# A nanobody against the molybdopterin synthase sulfur carrier subunit

## The starting interface

The starting design is a 120-residue nanobody that lies across a helix of its target, the molybdopterin synthase sulfur carrier subunit from Planctomycetota. Structures and binding effects here are all model predictions, and experiments might show something different.

Target sequence: MNIRVIISGRHYDQLGHVPGELSLEEGASVDEALGVIQAALPEGNRLPPSCLVAVSGQHLGTLASHQERTLTEGDELVVIAPVAGG

Starting nanobody: EVQLVESGGGLVQAGGSLRLSCAASGFISSDNWRYWYRQAPGKEREWVAAILSRGNTAYADSVKGRFTISRDNSKNTVYLQMNSLKPEDTAVYYCNVGDASRWYSGDGYWGQGTQVTVSS

The predicted pose of the binder on its target:
Amino acid sequence: MNIRVIISGRHYDQLGHVPGELSLEEGASVDEALGVIQAALPEGNRLPPSCLVAVSGQHLGTLASHQERTLTEGDELVVIAPVAGG
Amino acid sequence: EVQLVESGGGLVQAGGSLRLSCAASGFISSDNWRYWYRQAPGKEREWVAAILSRGNTAYADSVKGRFTISRDNSKNTVYLQMNSLKPEDTAVYYCNVGDASRWYSGDGYWGQGTQVTVSS
Repeated sequence: MNIRVIISGRHYDQLGHVPGELSLEEGASVDEALGVIQAALPEGNRLPPSCLVAVSGQHLGTLASHQERTLTEGDELVVIAPVAGG
Repeated sequence: EVQLVESGGGLVQAGGSLRLSCAASGFISSDNWRYWYRQAPGKEREWVAAILSRGNTAYADSVKGRFTISRDNSKNTVYLQMNSLKPEDTAVYYCNVGDASRWYSGDGYWGQGTQVTVSS
């Protein structure tokens, strides 16, 4: 299945290596998608735990503490990194 | 402490295949996410493949369809089957075991790497 990925944050250039779309196996979770995104970041970079997470308009919480959700074809995963860097 | 040892690298002609192994010397939960990375000379280390807590897999676009990650939990081993190899795949390949409960990679345990060289 394919999902869209949107990452907004202070280090946009570094996050530009993350594809705007992920191909995952059926039944993948939000956590699994976030793990792939984190693995794809340039060496030495990681998303702050306080990033906000939403899927297809549903607000799930932060990277550190969010509601679990199973992804489906065409879902849009949005990660919003805090501007203050935290 | 967990130690990871990669093996199976070597010299292979373009179009050939190799199977890399990553054996762990310690307990790794089936919930830990396992990754392969690679680093070519003069370049940043890049992610190649992941096998996640439920056995779900993911691949970098550059290797999708050619590489397959798998695991054997009874042997505490992760594999990377590399088919249709290209000179661009030449790199040191590293395995990494991350904290599956944390959804992220790049932390945890790293191997020393195994060299893969693909001749044209």

Numbering is sequential along each chain and follows no antibody scheme. The binder's W33 and Y35, in CDR1, and its framework residues Y37 and W47 cover the target helix from D31 to A40. CDR2 meets an acidic patch formed by the target's E25 and E32, while W103 of CDR3 rests against the target's D31, L34, Q38 and L63. At the edge, the binder's R45 forms a salt bridge with the target's E43.

Each round edits the best design so far and is compared with it. All edits are in the binder.

## CDR2, the acidic patch and the helix

Round 1 brings G55K and T57V, and the binder is predicted to bind the target less readily. Before the edits, G55 grazes the target's E25 and T57 hydrogen-bonds to it. Valine is shaped like threonine but lacks the hydroxyl, which may matter more than the favorable charge lysine offers. The variant cannot be placed reliably on the target, and neither edit is kept.

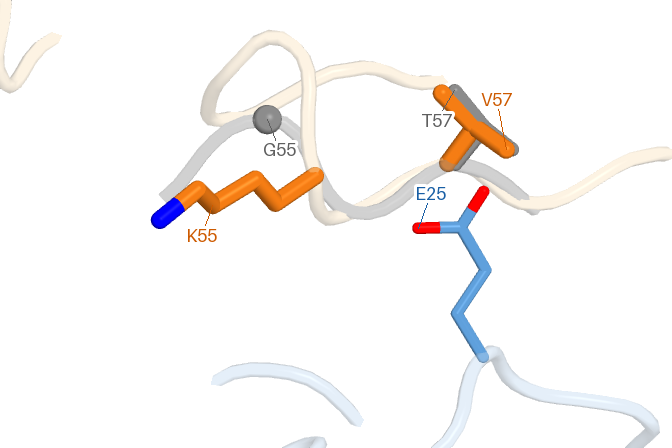
T57V and G55K near the target's E25, with the variant laid onto the earlier pose, old side chains in gray, new ones in orange and target residues in blue. Dashes in these pictures mark polar contacts in a single prediction; the discussion ignores those that don't recur across predictions.

Round 2 makes two changes, A58D and Y104W, and the computed outcome for binding is a decline. A58 sits against the target's V36, whereas Y104 only brushes the target's Q38. A carboxylate beside valine could be costly to bury, but the variant's position is uncertain and the two edits cannot be separated. Both are dropped.

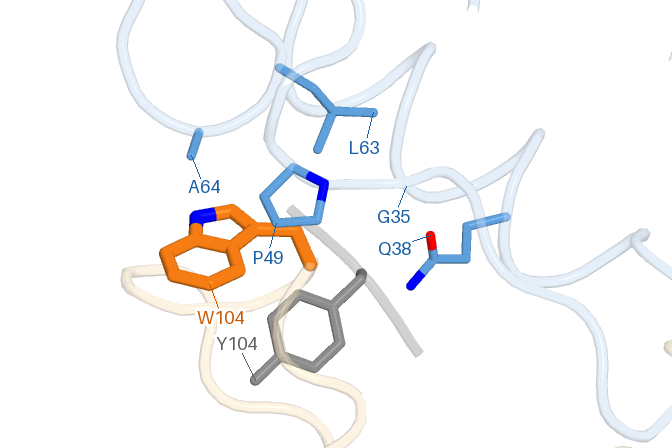
Y104W with the target's Q38, P49, L63 and A64.

For L52N, in round 3, the model indicates impaired binding. L52 lies against the target's E32, whose side chain has a nonpolar stem beneath its charged tip. The shorter, polar asparagine probably covers that stem poorly, though no dependable pose is available to confirm this. Leucine stays.

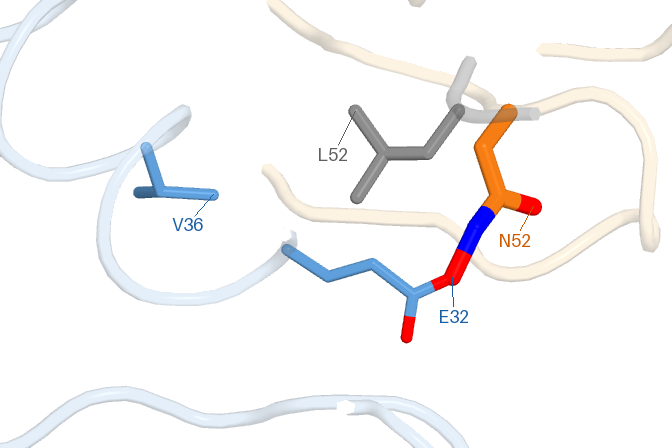
L52N beside the target's E32 and V36.

The predicted verdict on round 4, A58R with W103D, is reduced binding. Arginine puts a long, charged group where alanine meets the target's V36. Aspartate removes the broad ring that spans the target's D31, L34, Q38 and L63, and it may repel D31. Either could explain why the variant finds no convincing placement, and both are discarded.

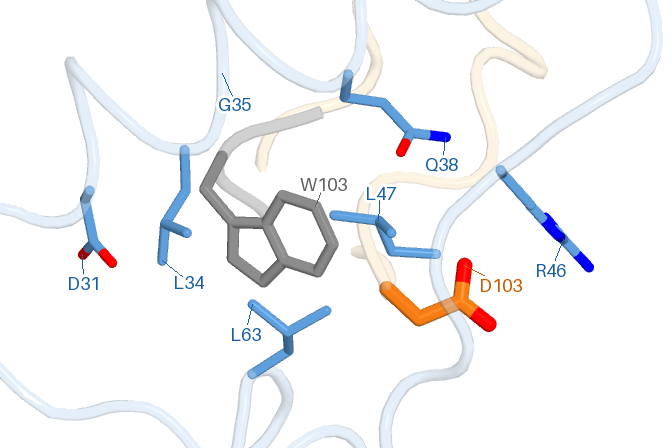
W103D, laid onto the earlier pose, among the target's D31, L34, Q38 and L63.

The L52M variant of round 5 is expected to bind more strongly than the best design so far. Methionine lies against the target's E32 just as leucine does, while the binder's W33 loses contact with the target's D31. These contacts do not explain the gain, although a flexible nonpolar chain may settle more easily along the glutamate. L52M is carried forward.

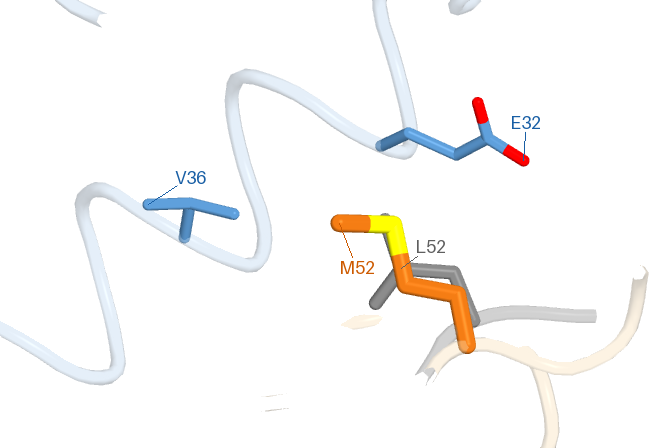
L52M beside the target's E32 and V36.

With M52L and N56R, in round 6, the binder is predicted to bind more readily. N56 touches the target's E25 and hydrogen-bonds to E32. Arginine stretches along the target's E25, G27 and A28 and forms a salt bridge with E32, while the binder's R54 gives up its own bridge to that residue. The backbones of the binder's S53 and R45 gain hydrogen bonds to the target's E32 and E43, respectively.

Because M52L restores the original leucine, this variant differs from the start by N56R alone, so its advantage over the start belongs to the arginine. A long, positive side chain appears well suited to this acidic patch. The variant becomes the best design so far.

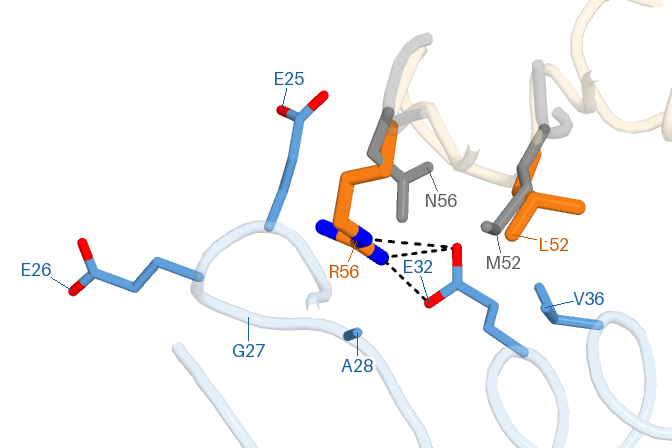
N56R and M52L with the target's E25, G27, A28, E32 and V36.

## CDR3 and CDR2 on either side of the helix

Round 7 introduces G55D, S101R and Y104W, and the modelled outcome is an improvement in binding. Position 55 still only skims the target's E25, and position 101 has no lasting contact before or after. By now Y104 rests on the target's P49, L63 and A64, and tryptophan occupies the same site. Its larger ring may cover this nonpolar patch better, but no edit can be credited individually. All three are kept, including Y104W, which fared differently alongside A58D in round 2.

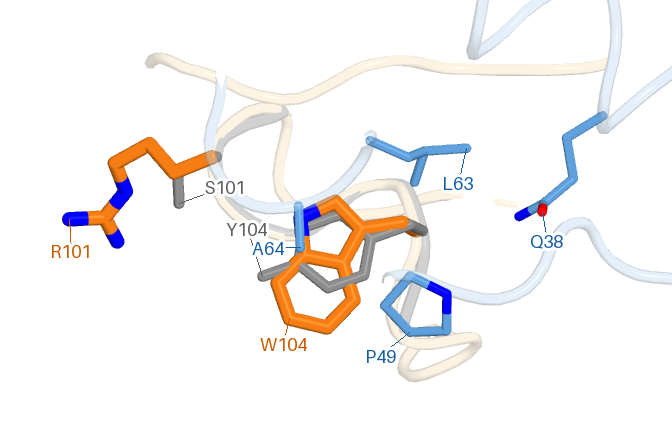
Y104W and S101R, with the target's Q38, P49, L63 and A64.

In round 8, the prediction for L52F is impaired binding. Phenylalanine keeps leucine's contact with the target's E32 and also reaches V36. However, the binder's A58 loses touch with that valine, and the backbone hydrogen bond from the binder's S53 to E32 disappears. The rigid ring seems to displace its neighbors, and a new backbone bond from the binder's W104 to the target's Q38 does not compensate. Leucine is retained.

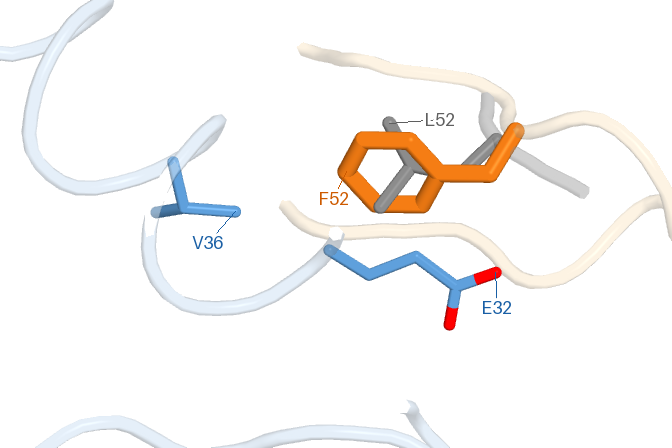
L52F beside the target's E32 and V36.

Round 9 combines L52Y, S53H and G106W, and the computed verdict is greatly reduced binding. Tyrosine hydrogen-bonds to the backbone of the target's E32 and reaches V36, which again loses contact with the binder's A58. Histidine lacks serine's backbone bond to E32, and the binder's W103 loses a hydrogen bond to the target's D31. Tryptophan at 106, like glycine, hardly meets the target's R46. Crowding in CDR2 is a plausible cause, and the edits are set aside.

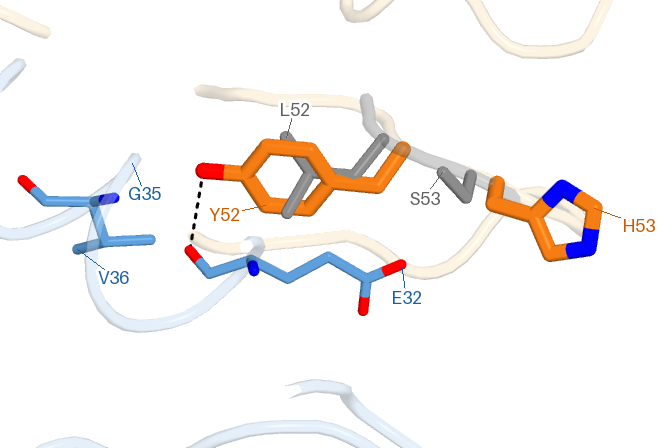
L52Y and S53H with the target's E32, G35 and V36.

Round 10's variant, with L52A, W104A and S105W, is expected to bind far more weakly than the best design so far. The alanines strip away side chains that cover the target's E32 and its patch of P49, L63 and A64. Tryptophan adds bulk where the backbone of S105 hydrogen-bonds to the target's R46. The model cannot settle on a pose, the cost of each edit is unknown, and none is kept.

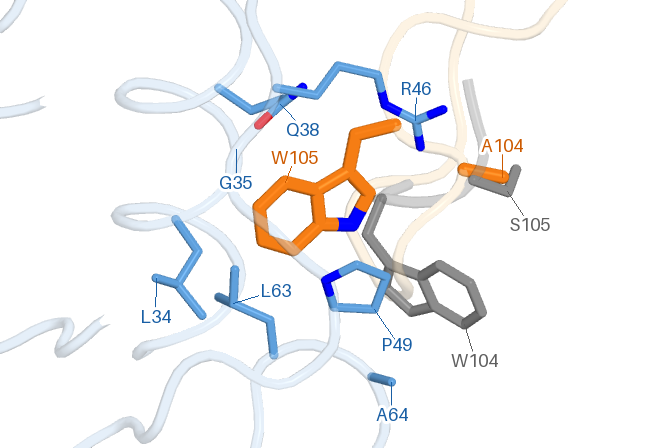
W104A and S105W with the target's Q38, R46, P49, L63 and A64.

Given R56Q and S105D in round 11, the binder is predicted to bind less readily. Glutamine stays against the target's E25 and A28 and hydrogen-bonds to the backbone of E26, but it cannot form arginine's salt bridge with E32. Aspartate loses serine's backbone bond to the target's R46, although the binder's G106 and D107 now engage that residue. The missing positive charge is a likely, though unisolated, cause. Both edits are dropped.

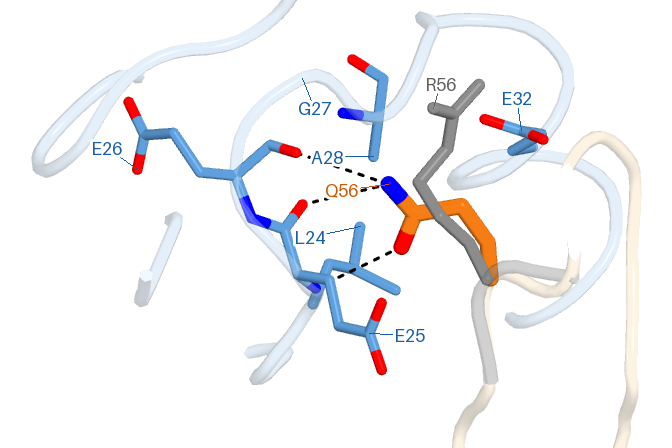
R56Q with the target's E25, E26, A28 and E32.

## CDR1 and CDR3 near the end of the helix

Round 12 changes the binder by Y35N and G106L, and the predicted outcome is a steep decline in binding. The binder's Y35 lies over the target's A39, and asparagine is probably too short and polar to replace its ring. Leucine takes the place of a glycine that only grazes the target's R46, and it could restrict the loop. No trustworthy pose emerges, and the pair is discarded.

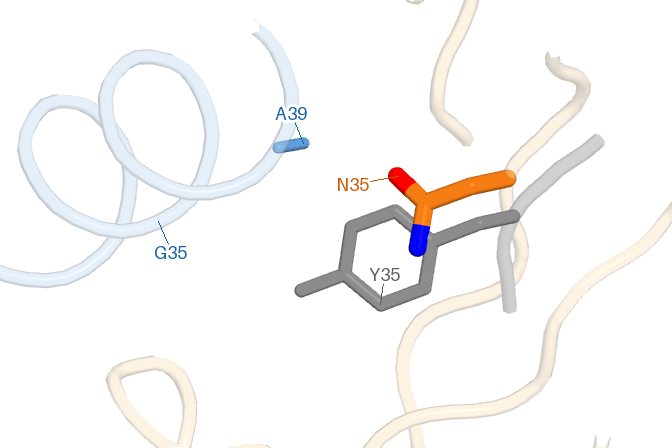
Y35N near the target's G35 and A39.

For L52F, W104M and S105I, in round 13, the model indicates severely impaired binding. Methionine leaves the target's P49, L63 and A64 and makes only glancing contact with Q38 and R46. Isoleucine trades serine's backbone bond to R46 for contact with the target's Q38 and A39. Phenylalanine stays against the target's E32, but the binder's S53 again loses its backbone bond there. L52F is already unfavorable alone, and uncovering the nonpolar patch may add to the loss. None is carried forward.

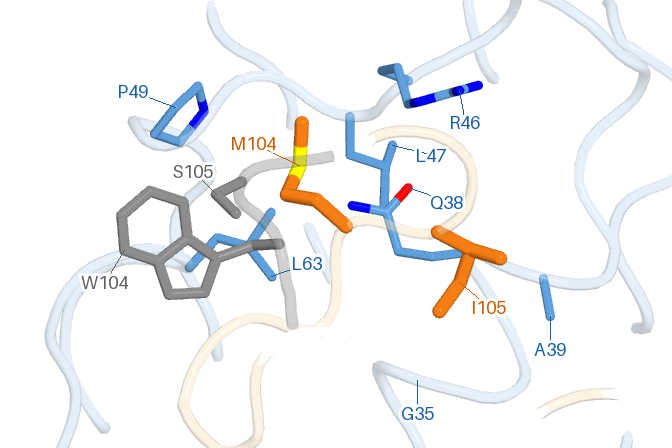
W104M and S105I with the target's Q38, A39, R46, P49 and L63.

The modelled verdict on Y35S, in round 14, is sharply reduced binding. Tyrosine reaches the target's A39, whereas serine makes no sustained contact with the target. This single edit isolates the position and agrees with round 12: a small residue on the helix seems to need a large partner to fill the space above it. Y35 stays.

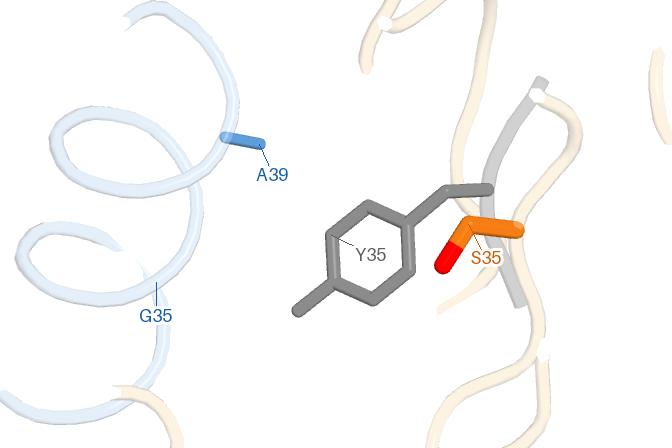
Y35S near the target's G35 and A39.

## Contacts with the target's E32 and R46

Round 15's S53R variant is expected to bind more weakly than the best design so far. Arginine preserves serine's backbone bond to the target's E32, adds a salt bridge with it and hydrogen-bonds to the target's S29. Elsewhere, the binder's W103 loses its hydrogen bond to the target's D31. The contacts do not readily explain the decline, although E32 already pairs with the binder's R56 and may gain little from another arginine. Serine is retained.

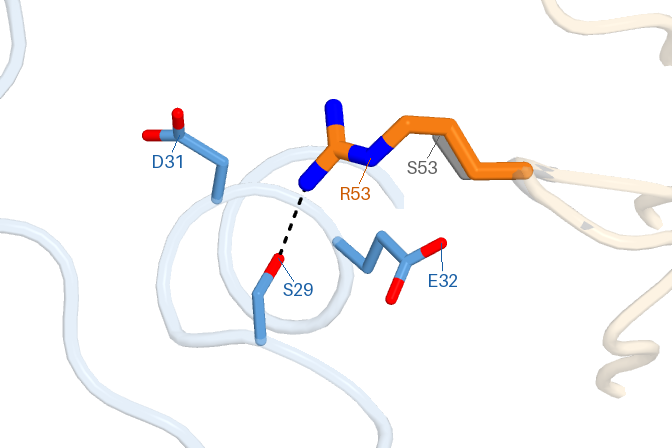
S53R with the target's S29, D31 and E32.

With L52I, in round 16, the binder is predicted to bind much less readily. Isoleucine still lies against the target's E32, but the binder's S53 now bonds to that residue through its side chain in place of its backbone. Branching close to the main chain may disturb the loop, though the visible change is small for so large an effect. The edit is dropped.

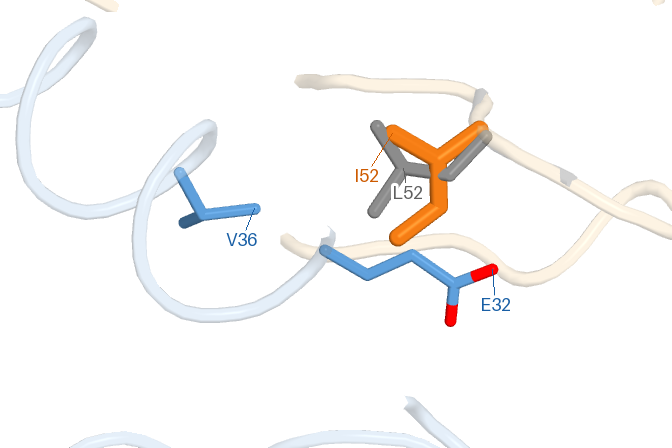
L52I beside the target's E32 and V36.

Round 17 makes one change, S105T, and the computed outcome is essentially no change in binding. Threonine keeps serine's backbone hydrogen bond to the target's R46, and the binder's W103 gains a backbone bond to the target's Q38. The extra methyl group appears to be tolerated without helping, so serine stays.

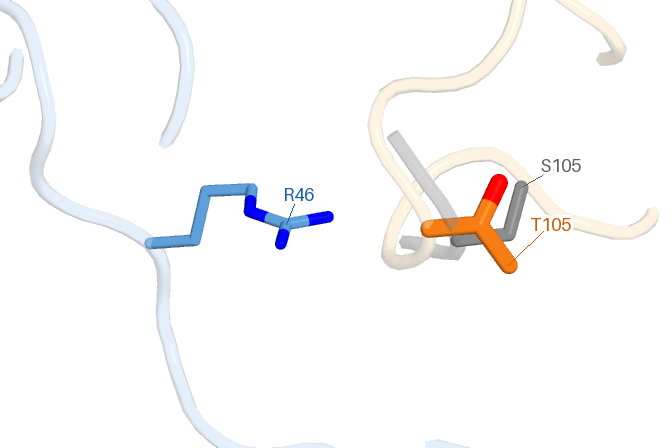
S105T beside the target's R46.

For round 18, D55E with R56L, the prediction is greatly impaired binding. Glutamate lengthens an acidic side chain at the fringe of the target's E25, and leucine removes the charge that pairs with the target's E32. The variant cannot be positioned with confidence. As in round 11, replacing R56 accompanies a decline, though a second edit again shares the suspicion. Neither is kept.

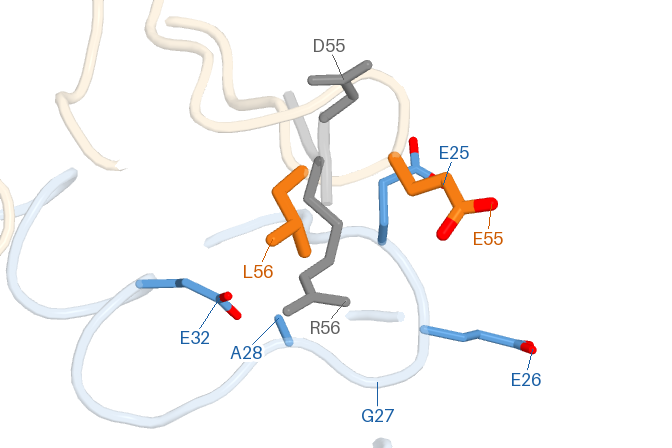
R56L and D55E with the target's E25, G27, A28 and E32.

## The whole interface

The best design overall comes from round 7 and carries G55D, N56R, S101R and Y104W. It is predicted to bind far better than the start, with a confidently modelled interface.

Final nanobody: EVQLVESGGGLVQAGGSLRLSCAASGFISSDNWRYWYRQAPGKEREWVAAILSRDRTAYADSVKGRFTISRDNSKNTVYLQMNSLKPEDTAVYYCNVGDARRWWSGDGYWGQGTQVTVSS

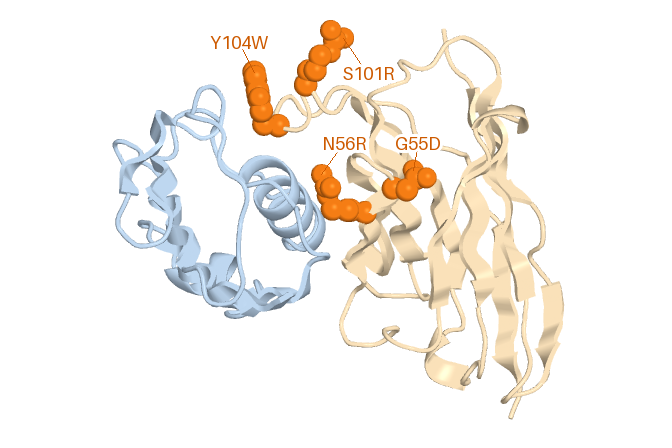
The final complex, with the target in pale blue, the binder in pale orange and the side chains that differ from the start as orange spheres.

The predictions favor a binder that covers the target's helix with aromatic side chains. The binder's Y35 over A39 has the most direct support. Its W103 spans the target's D31 to Q38 and L63, and its W104 covers P49, L63 and A64, although both are tested only in combined edits. The binder's W33 and W47 complete the cover and are never varied.

At the target's E25 and E32, the predictions favor arginine at binder position 56, a small serine at 53 and a hydrogen-bonding threonine at 57, the last on weaker evidence. Position 52 suits leucine, or methionine in the starting background. Alanine at 58 fits against the target's V36, and either serine or threonine at 105 preserves the backbone bond to the target's R46.

They disfavor small polar residues at 35, and asparagine, isoleucine or an aromatic ring at 52. Charge at 58 and loss of either CDR3 tryptophan also accompany weaker predicted binding. An added contact is no guarantee of a gain, as S53R shows even beside an acidic partner.